Side-chain substitutions in a minibinder against a MarR family transcriptional regulator

Target sequence, MarR family transcriptional regulator: MGKNKRPADIYLRFLQLAEALRGLPALPSLDPLEDRILAFIARAGQEQQRLSVRDLMAQSEFGSPAMLHTRLKSMREKGWIVLADTEDPRRKQVELSQAAWLHFDKLSKCLVQATRDK

Starting minibinder, 92 residues: SREEEELRRALEEAESVDELVRVAERLERRGFMPREYVERARFLVREAREAEESGEMSAERKKRFLENLKFFLGSAMYEYRMMMRRRRRRRQ

Folding the sequences together gives this model.
């Protein structure tokens, strides 16, 4: 193909594909702070690191403990995260839900597809 | 052309993802749609079917996906027509 190609074309193609799959799975939107909290939780999950609510409250960039608690409740109700039991009943682990993992899997497939010119 | 317009309407009026992909394939064979858009449409249908098999597809979600796919393919046809108009002007 003799077309001019820009690096941005891949990203724009990704956006188009991702938009076509909007709502699969059906997870309600997150606000910008919730997105940052989700990214932090997701990174811990990739590294198989335990992450408690206390660990999140120690991150001052996520706001006050009360604001964080409210946001975690919202994210849980929306289906993005779950609280899992540990061998220590005083510490709950914060994890991505199965639906959240499937959502990121779909986005990853869109990225791979977007890099295929043909 | 009349054929292009008839196929474009068939795309808009399709009632299933399978019908929509068949119409898109006809558009591509007749030179009205780039092949890569048909390949991307097939990818999107595969991903939607996986979501359906995992229980993530309500009837409303299926309908919304059909509309999203129509928008995706309609955008491809519009872009193709604009490219063809520019090539005709260049040749004069």
């Amino acid at each position: 193909m003799g077309k001019n190609k820009r690096p941005a074309d891949i990203y724009l193609r990704f956006l188009q594909l991702a938009e076509a799959l909007r709502g699969l799975p059906a997870l309600p939107s997150l606000d910008p702070l919730e997105d940052r909290i989700l990214a932090f939780i997701a990174r811990a999950g990739q590294e198989q690191q335990r992450l408690s609510v206390r660990d999140l409250m120690a991150q001052s960039e996520f706001g006050s403990p009360a604001m964080l608690h409210t946001r975690l409740k919202s994210m849980r109700e929306k289906g993005w995260i779950v609280l899992a039991d540990t061998e220590d009943p005083r510490r709950k682990q914060v994890e991505l839900s199965q639906a959240a993992w499937l959502h990121f899997d779909k986005l990853s497939k869109c990225l791979v597809q977007a890099t295929r010119d043909k | 052309s009349r054929e292009e317009e008839e196929l474009r309407r068939a795309l808009e009026e399709a009632e299933s993802v399978d019908e929509l992909v068949r119409v898109a394939e006809r558009l591509e064979r007749r030179g009205f749609m780039p092949r890569e858009y048909v390949e991307r449409a097939r990818f999107l249908v595969r991903e939607a079917r996986e979501a359906e098999e995992s229980g993530e597809m309500s009837a409303e979600r299926k309908k919304r996906f059909l509309e999203n796919l129509k928008f995706f393919l309609g955008s491809a046809m519009y872009e193709y027509r604009m490219m063809m108009r520019r090539r005709r002007r260049r040749r004069q």

The site on the target joins two stretches that lie far apart in sequence. One is a helical segment carrying Arg13, Gln16, Leu17, Ala20 and Leu21, which runs into a loop containing Gly23, Leu24 and Ala26. The other is the C-terminal helix, with Lys106, Lys109, Cys110 and Gln113, followed by a tail ending in Asp117 and Lys118. The binder meets this surface with its third and fourth helices and the loop between them. All structures and statements about binding here come from computation, and none from experiment.

1. Changing the starting binder's arginine 40 to aspartate increases predicted affinity. Arg40, on helix 3, lies against the target's Arg13 and Leu17, which puts two positive charges close together. Asp40 stays in touch with Leu17, forms a salt bridge with Arg13 and adds a hydrogen bond to the target's Gln113. The gain probably comes from turning a repulsion into an attraction, with a carboxylate that can also accept a hydrogen bond from a neighboring amide. Asp40 is carried forward, and this variant becomes the running best.

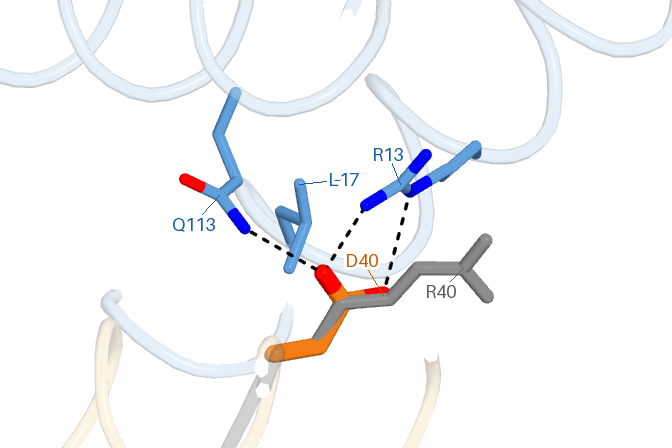
Arginine 40 to aspartate, with the old side chain in gray, the new one in orange, and target residues Arg13, Leu17 and Gln113 in blue. Only one of the repeated predictions is pictured each time, with dashes for its possible hydrogen bonds; some don't hold up in repeat predictions, and the text doesn't count them.

2. The substitution of glutamate 36 to histidine is computed to be favorable against the running best. This binder position is one turn earlier on helix 3, and both Glu36 and His36 rest against the target's terminal Lys118. Since the partner is the same, the contacts do not explain the gain. A flat ring may offer the long lysine side chain a better surface than a flexible glutamate does, but that is conjecture. His36 joins Asp40 in the running best.

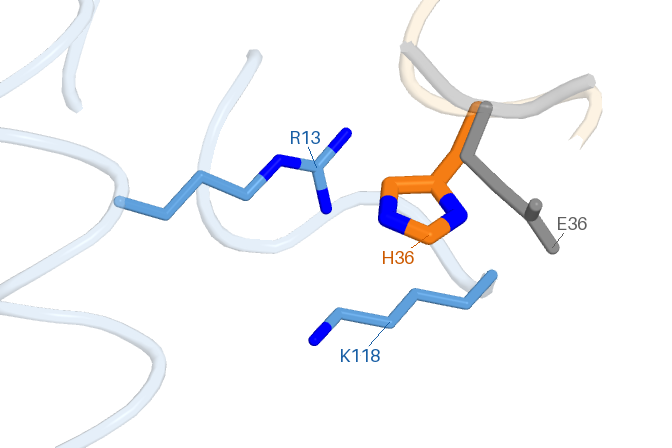
Glutamate 36 to histidine, shown with the target's Arg13 and Lys118.

3. With tyrosine 37 to arginine, the design is expected to be a stronger binder. Tyr37, on helix 3, has no lasting contact with the target. Arg37 reaches across to make a hydrogen bond with the target's Gln16, and the binder's His36 now also lies against the target's Arg13. The new arginine does bring its positive charge near Arg13. The added contacts apparently outweigh that cost, perhaps because the binder's Asp40 is nearby to offset some of the charge. The running best now carries His36, Arg37 and Asp40.

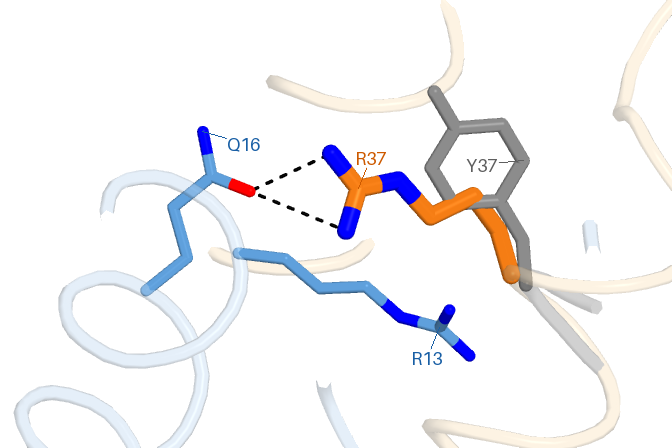
Tyrosine 37 to arginine, shown with the target's Arg13 and Gln16.

4. Predicted affinity is about the same after histidine 36 to tyrosine. The binder's Tyr36 sits against the target's Arg13 and Lys118, just as His36 does. Both residues present an aromatic face to these long, basic side chains, which suggests that either ring serves and that the greater size of tyrosine adds little. The running best keeps His36.

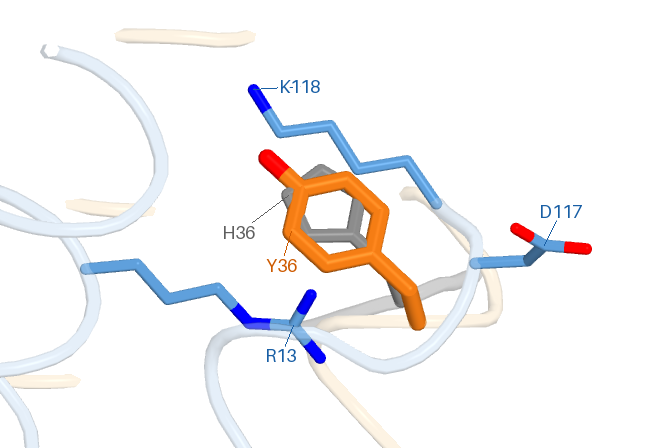
Histidine 36 to tyrosine, shown with the target's Arg13, Asp117 and Lys118.

5. Alanine 51 to threonine is computed to be neutral. Ala51, on the binder's helix 3, makes no regular contact with the target, whereas Thr51 touches the target's Leu24 and forms a hydrogen bond with Lys106. These additions bring no net benefit. One possible reason is that Lys106 already has acidic partners in the binder's Glu47 and Glu50, so a hydroxyl has little more to offer it. Ala51 stays.

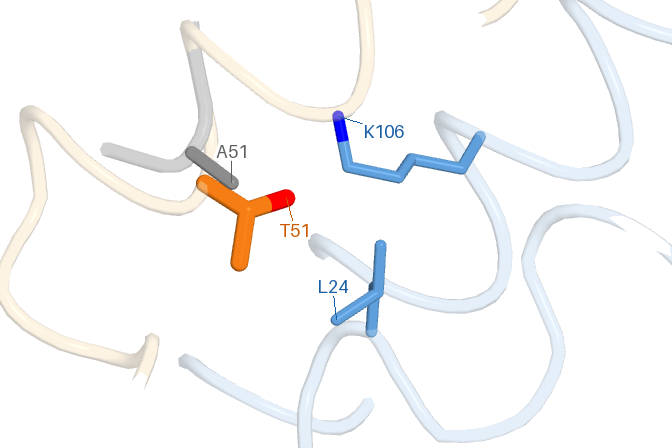
Alanine 51 to threonine, shown with the target's Leu24 and Lys106.

6. Taking phenylalanine 43 to tryptophan decreases predicted affinity. Phe43 projects from the binder's helix 3 between the two target helices, contacting Leu17 on one and Lys109, Cys110 and Gln113 on the other. Trp43 retains these neighbors and also reaches the target's Leu21, so no lost contact accounts for the decline. The fused double ring may be too wide for this space, touching more of the target while fitting it less well. Phe43 is retained.

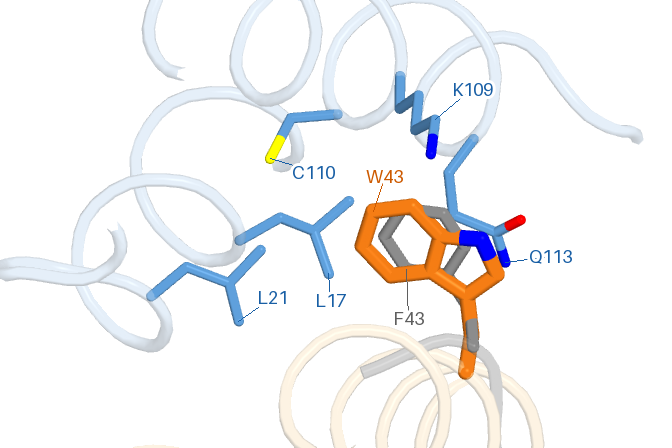
Phenylalanine 43 to tryptophan, shown with the target's Leu17, Leu21, Lys109, Cys110 and Gln113.

7. The variant with arginine 61 to threonine is expected to bind about as well as the running best. In that design Arg61, on helix 4, only grazes the target loop at Gly23, Leu24 and Ala26. The much shorter Thr61 settles against Leu24 alone. Trading a light brush along the loop for a small nonpolar contact seems to be an even exchange, and Arg61 remains.

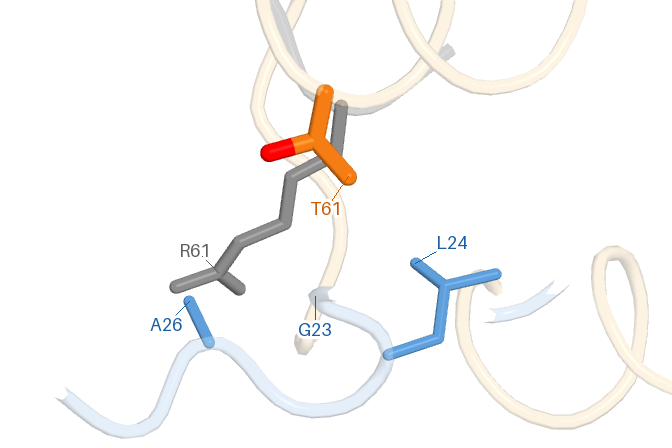
Arginine 61 to threonine, shown with the target's Gly23, Leu24 and Ala26.

8. Arginine 64 to lysine leaves predicted affinity essentially unchanged. Neither side chain at this position on the binder's helix 4 keeps a contact with the target. The substitution also preserves the positive charge, so the target presumably sees almost the same surface. The running best keeps Arg64.

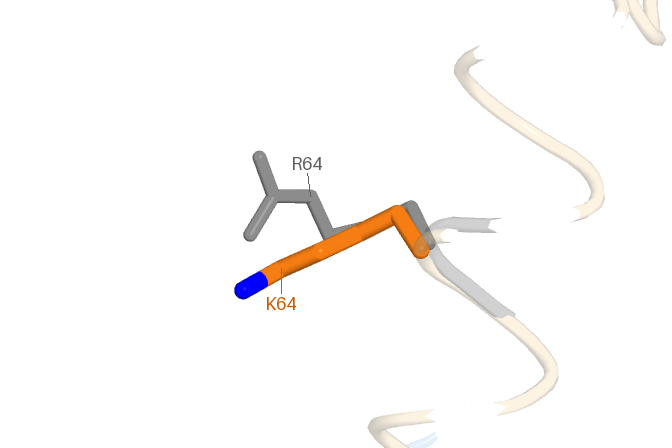
Arginine 64 to lysine, with no target residue near enough to be drawn.

9. For methionine 57 to glycine, the computed effect is negligible. Met57, in the loop between the binder's helices 3 and 4, leans on the target's Leu24. Glycine has no side chain, and the contact disappears. That it goes without an evident penalty suggests that this loop-to-loop contact contributes little, even though it pairs two hydrophobic residues. Met57 stays in place.

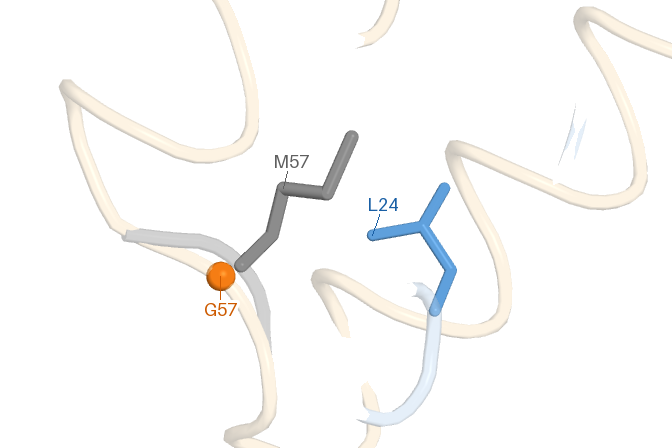
Methionine 57 to glycine, shown with the target's Leu24.

10. Methionine 83 to aspartate makes no appreciable difference to predicted affinity. The position lies well along the binder's helix 4, and neither Met83 nor Asp83 engages the target consistently. Although the site is rich in basic residues, an added negative charge apparently does little without a definite partner. The substitution is not carried forward.

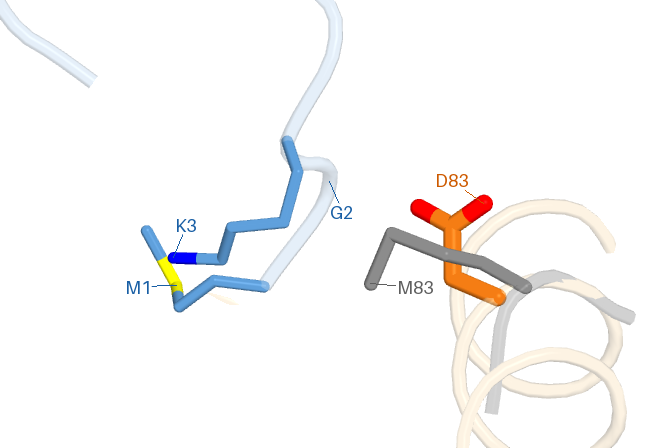
Methionine 83 to aspartate, shown with the target's Met1, Gly2 and Lys3.

11. After aspartate 40 to lysine, the design is expected to be a much weaker binder. Lys40 still touches the target's Leu17 and Gln113, but the salt bridge to Arg13 and the hydrogen bond to Gln113 are gone. The loss spreads along helix 3: the binder's His36 leaves Arg13, while Arg37 moves away from Arg13 and gives up its hydrogen bond to Gln16. Both arginine and lysine fare worse than aspartate at position 40, which points to charge as the deciding property. Asp40 may also hold the target's Arg13 where the neighboring binder residues can settle around it. The running best keeps Asp40.

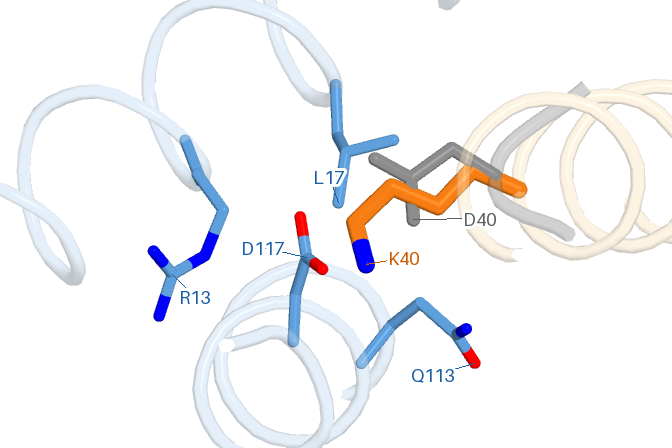
Aspartate 40 to lysine, shown with the target's Arg13, Leu17, Gln113 and Asp117.

12. Arginine 61 to isoleucine is computed to be neither favorable nor unfavorable. Like threonine, the binder's Ile61 contacts the target's Leu24 in place of arginine's faint touch on Gly23, Leu24 and Ala26. A fully hydrophobic side chain is a natural partner for leucine, yet charged, polar and nonpolar residues all perform alike here. This edge of the interface seems insensitive to side-chain chemistry, and Arg61 stays.

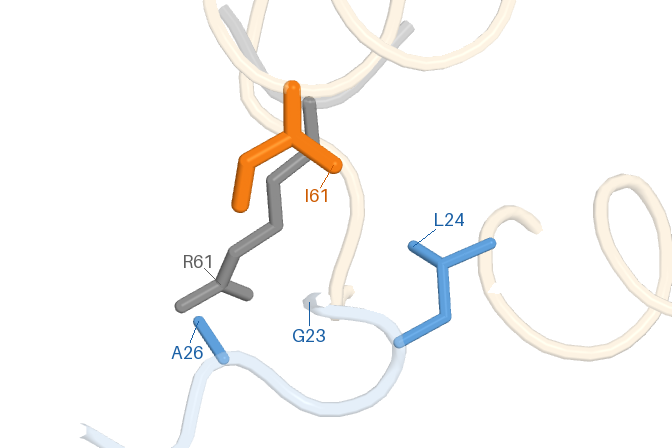
Arginine 61 to isoleucine, shown with the target's Gly23, Leu24 and Ala26.

13. Predicted affinity holds roughly level with phenylalanine 43 to tyrosine. Tyr43 keeps the contacts with the target's Leu17, Lys109, Cys110 and Gln113, reaches Leu21, and makes a hydrogen bond to the backbone of Cys110. Elsewhere, the binder's Glu56 comes against the target's Pro25, and its Arg61 forms hydrogen bonds to the backbone of Gly23 and Leu24. However, the binder's Glu47 loses its salt bridge and backbone hydrogen bond with the target's Lys106, so gains and losses may cancel. Tyrosine and tryptophan both reach Leu21, but only tryptophan is computed to be unfavorable, consistent with a space that suits a single six-membered ring. Phe43 remains in the running best.

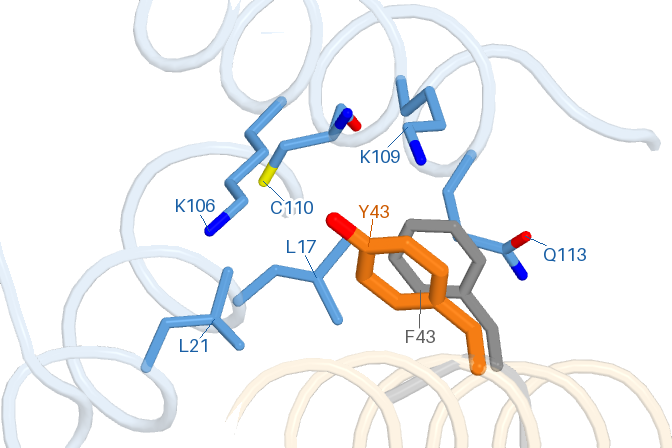
Phenylalanine 43 to tyrosine, shown with the target's Leu17, Leu21, Lys106, Lys109, Cys110 and Gln113.

14. Arginine 87 to histidine gives a variant expected to bind much as the running best does. Arg87 belongs to the arginine-rich end of the binder's helix 4 and has no persistent contact with the target, and His87 makes none either. Reducing the positive charge at this position seems not to matter to the interface. Arg87 is kept.

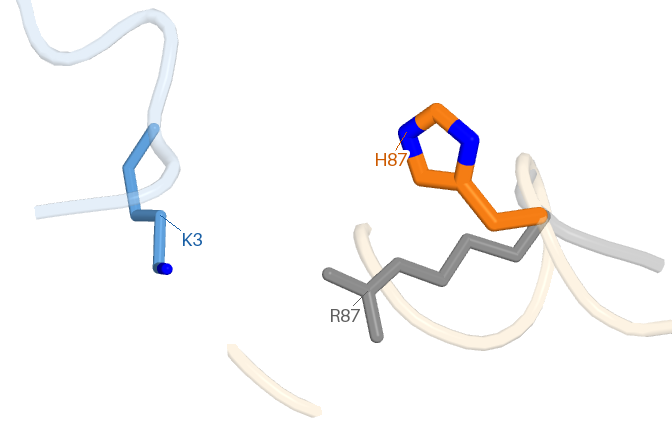
Arginine 87 to histidine, shown with the target's Lys3.

15. Methionine 57 to leucine is neutral in the computation. The binder's Leu57 takes over methionine's contact with the target's Leu24, using a branched side chain in place of a flexible one. Since glycine does about as well with no contact at all, the shape of the side chain here probably matters little. The running best retains Met57.

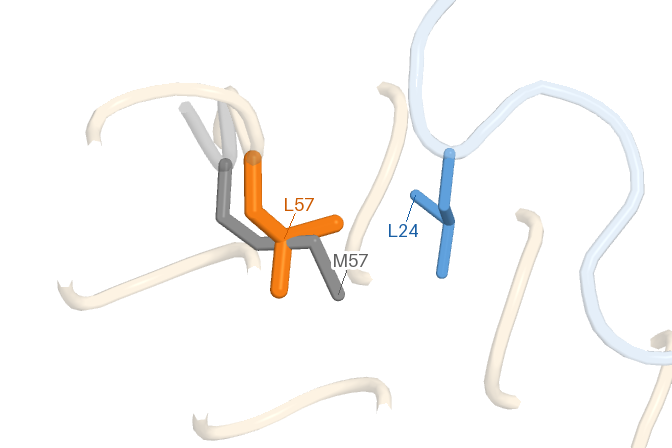
Methionine 57 to leucine, shown with the target's Leu24.

16. With arginine 87 to asparagine, predicted affinity shows no clear change. The small, uncharged Asn87 finds no regular partner on the target, just as arginine and histidine find none. All three results fit a binder position outside the working interface, and Arg87 stays.

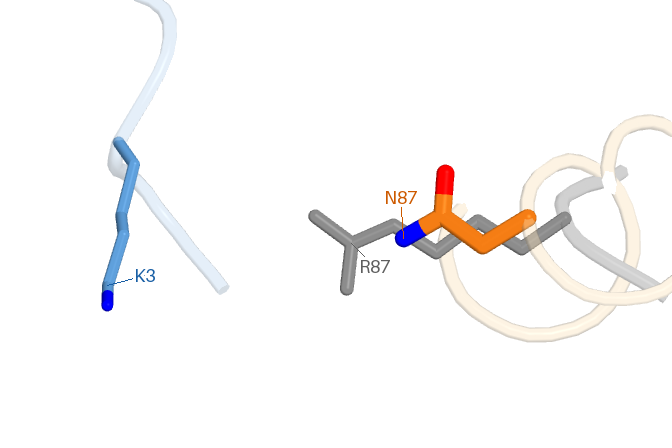
Arginine 87 to asparagine, shown with the target's Lys3.

The best design overall is variant 3, which combines arginine 40 to aspartate, glutamate 36 to histidine and tyrosine 37 to arginine. Its interface is modelled with confidence, and it is expected to be a much stronger binder than the starting design.

Final sequence: SREEEELRRALEEAESVDELVRVAERLERRGFMPRHRVEDARFLVREAREAEESGEMSAERKKRFLENLKFFLGSAMYEYRMMMRRRRRRRQ

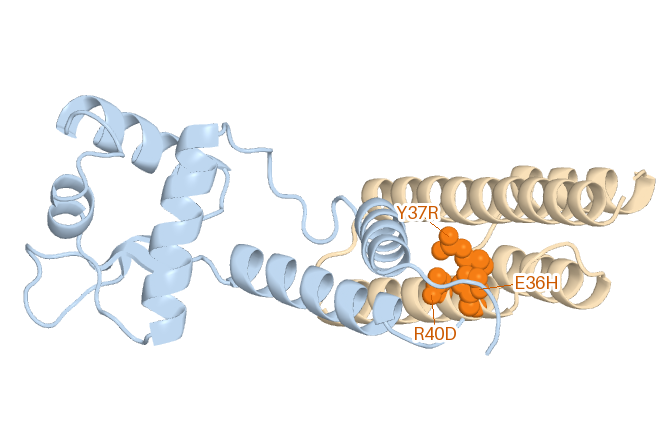
The final complex, with the target in pale blue, the binder in pale orange and the side chains that differ from the start as orange spheres.

Against this target, the predictions favor a binder whose helix 3 matches the charges on either side of a hydrophobic patch. The clearest preference is for aspartate at binder position 40, pairing with the target's Arg13 and Gln113. Beside it, the predictions favor histidine or tyrosine at 36, against the target's Arg13 and Lys118, and arginine at 37, which reaches Gln16. In the middle, phenylalanine or tyrosine at 43 fits between the target's Leu17 and its C-terminal helix.

Other binder residues support the modelled interface, though no variant tests them. Leu44 covers the target's Leu17, Ala20 and Leu21, and Phe72 lies over Gln16, Leu17 and Ala20. Asn68 makes a hydrogen bond to the backbone of the target's Ala20, while Glu47 and Glu50 form salt bridges with Lys106 and Lys109.

The substitutions tried at binder positions 51, 57 and 61, near the target's Leu24, bring no predicted gain, nor do those at 64, 83 and 87, which lack lasting contacts. What the predictions argue against is the bulk of tryptophan at 43 and, above all, a positive charge at 40.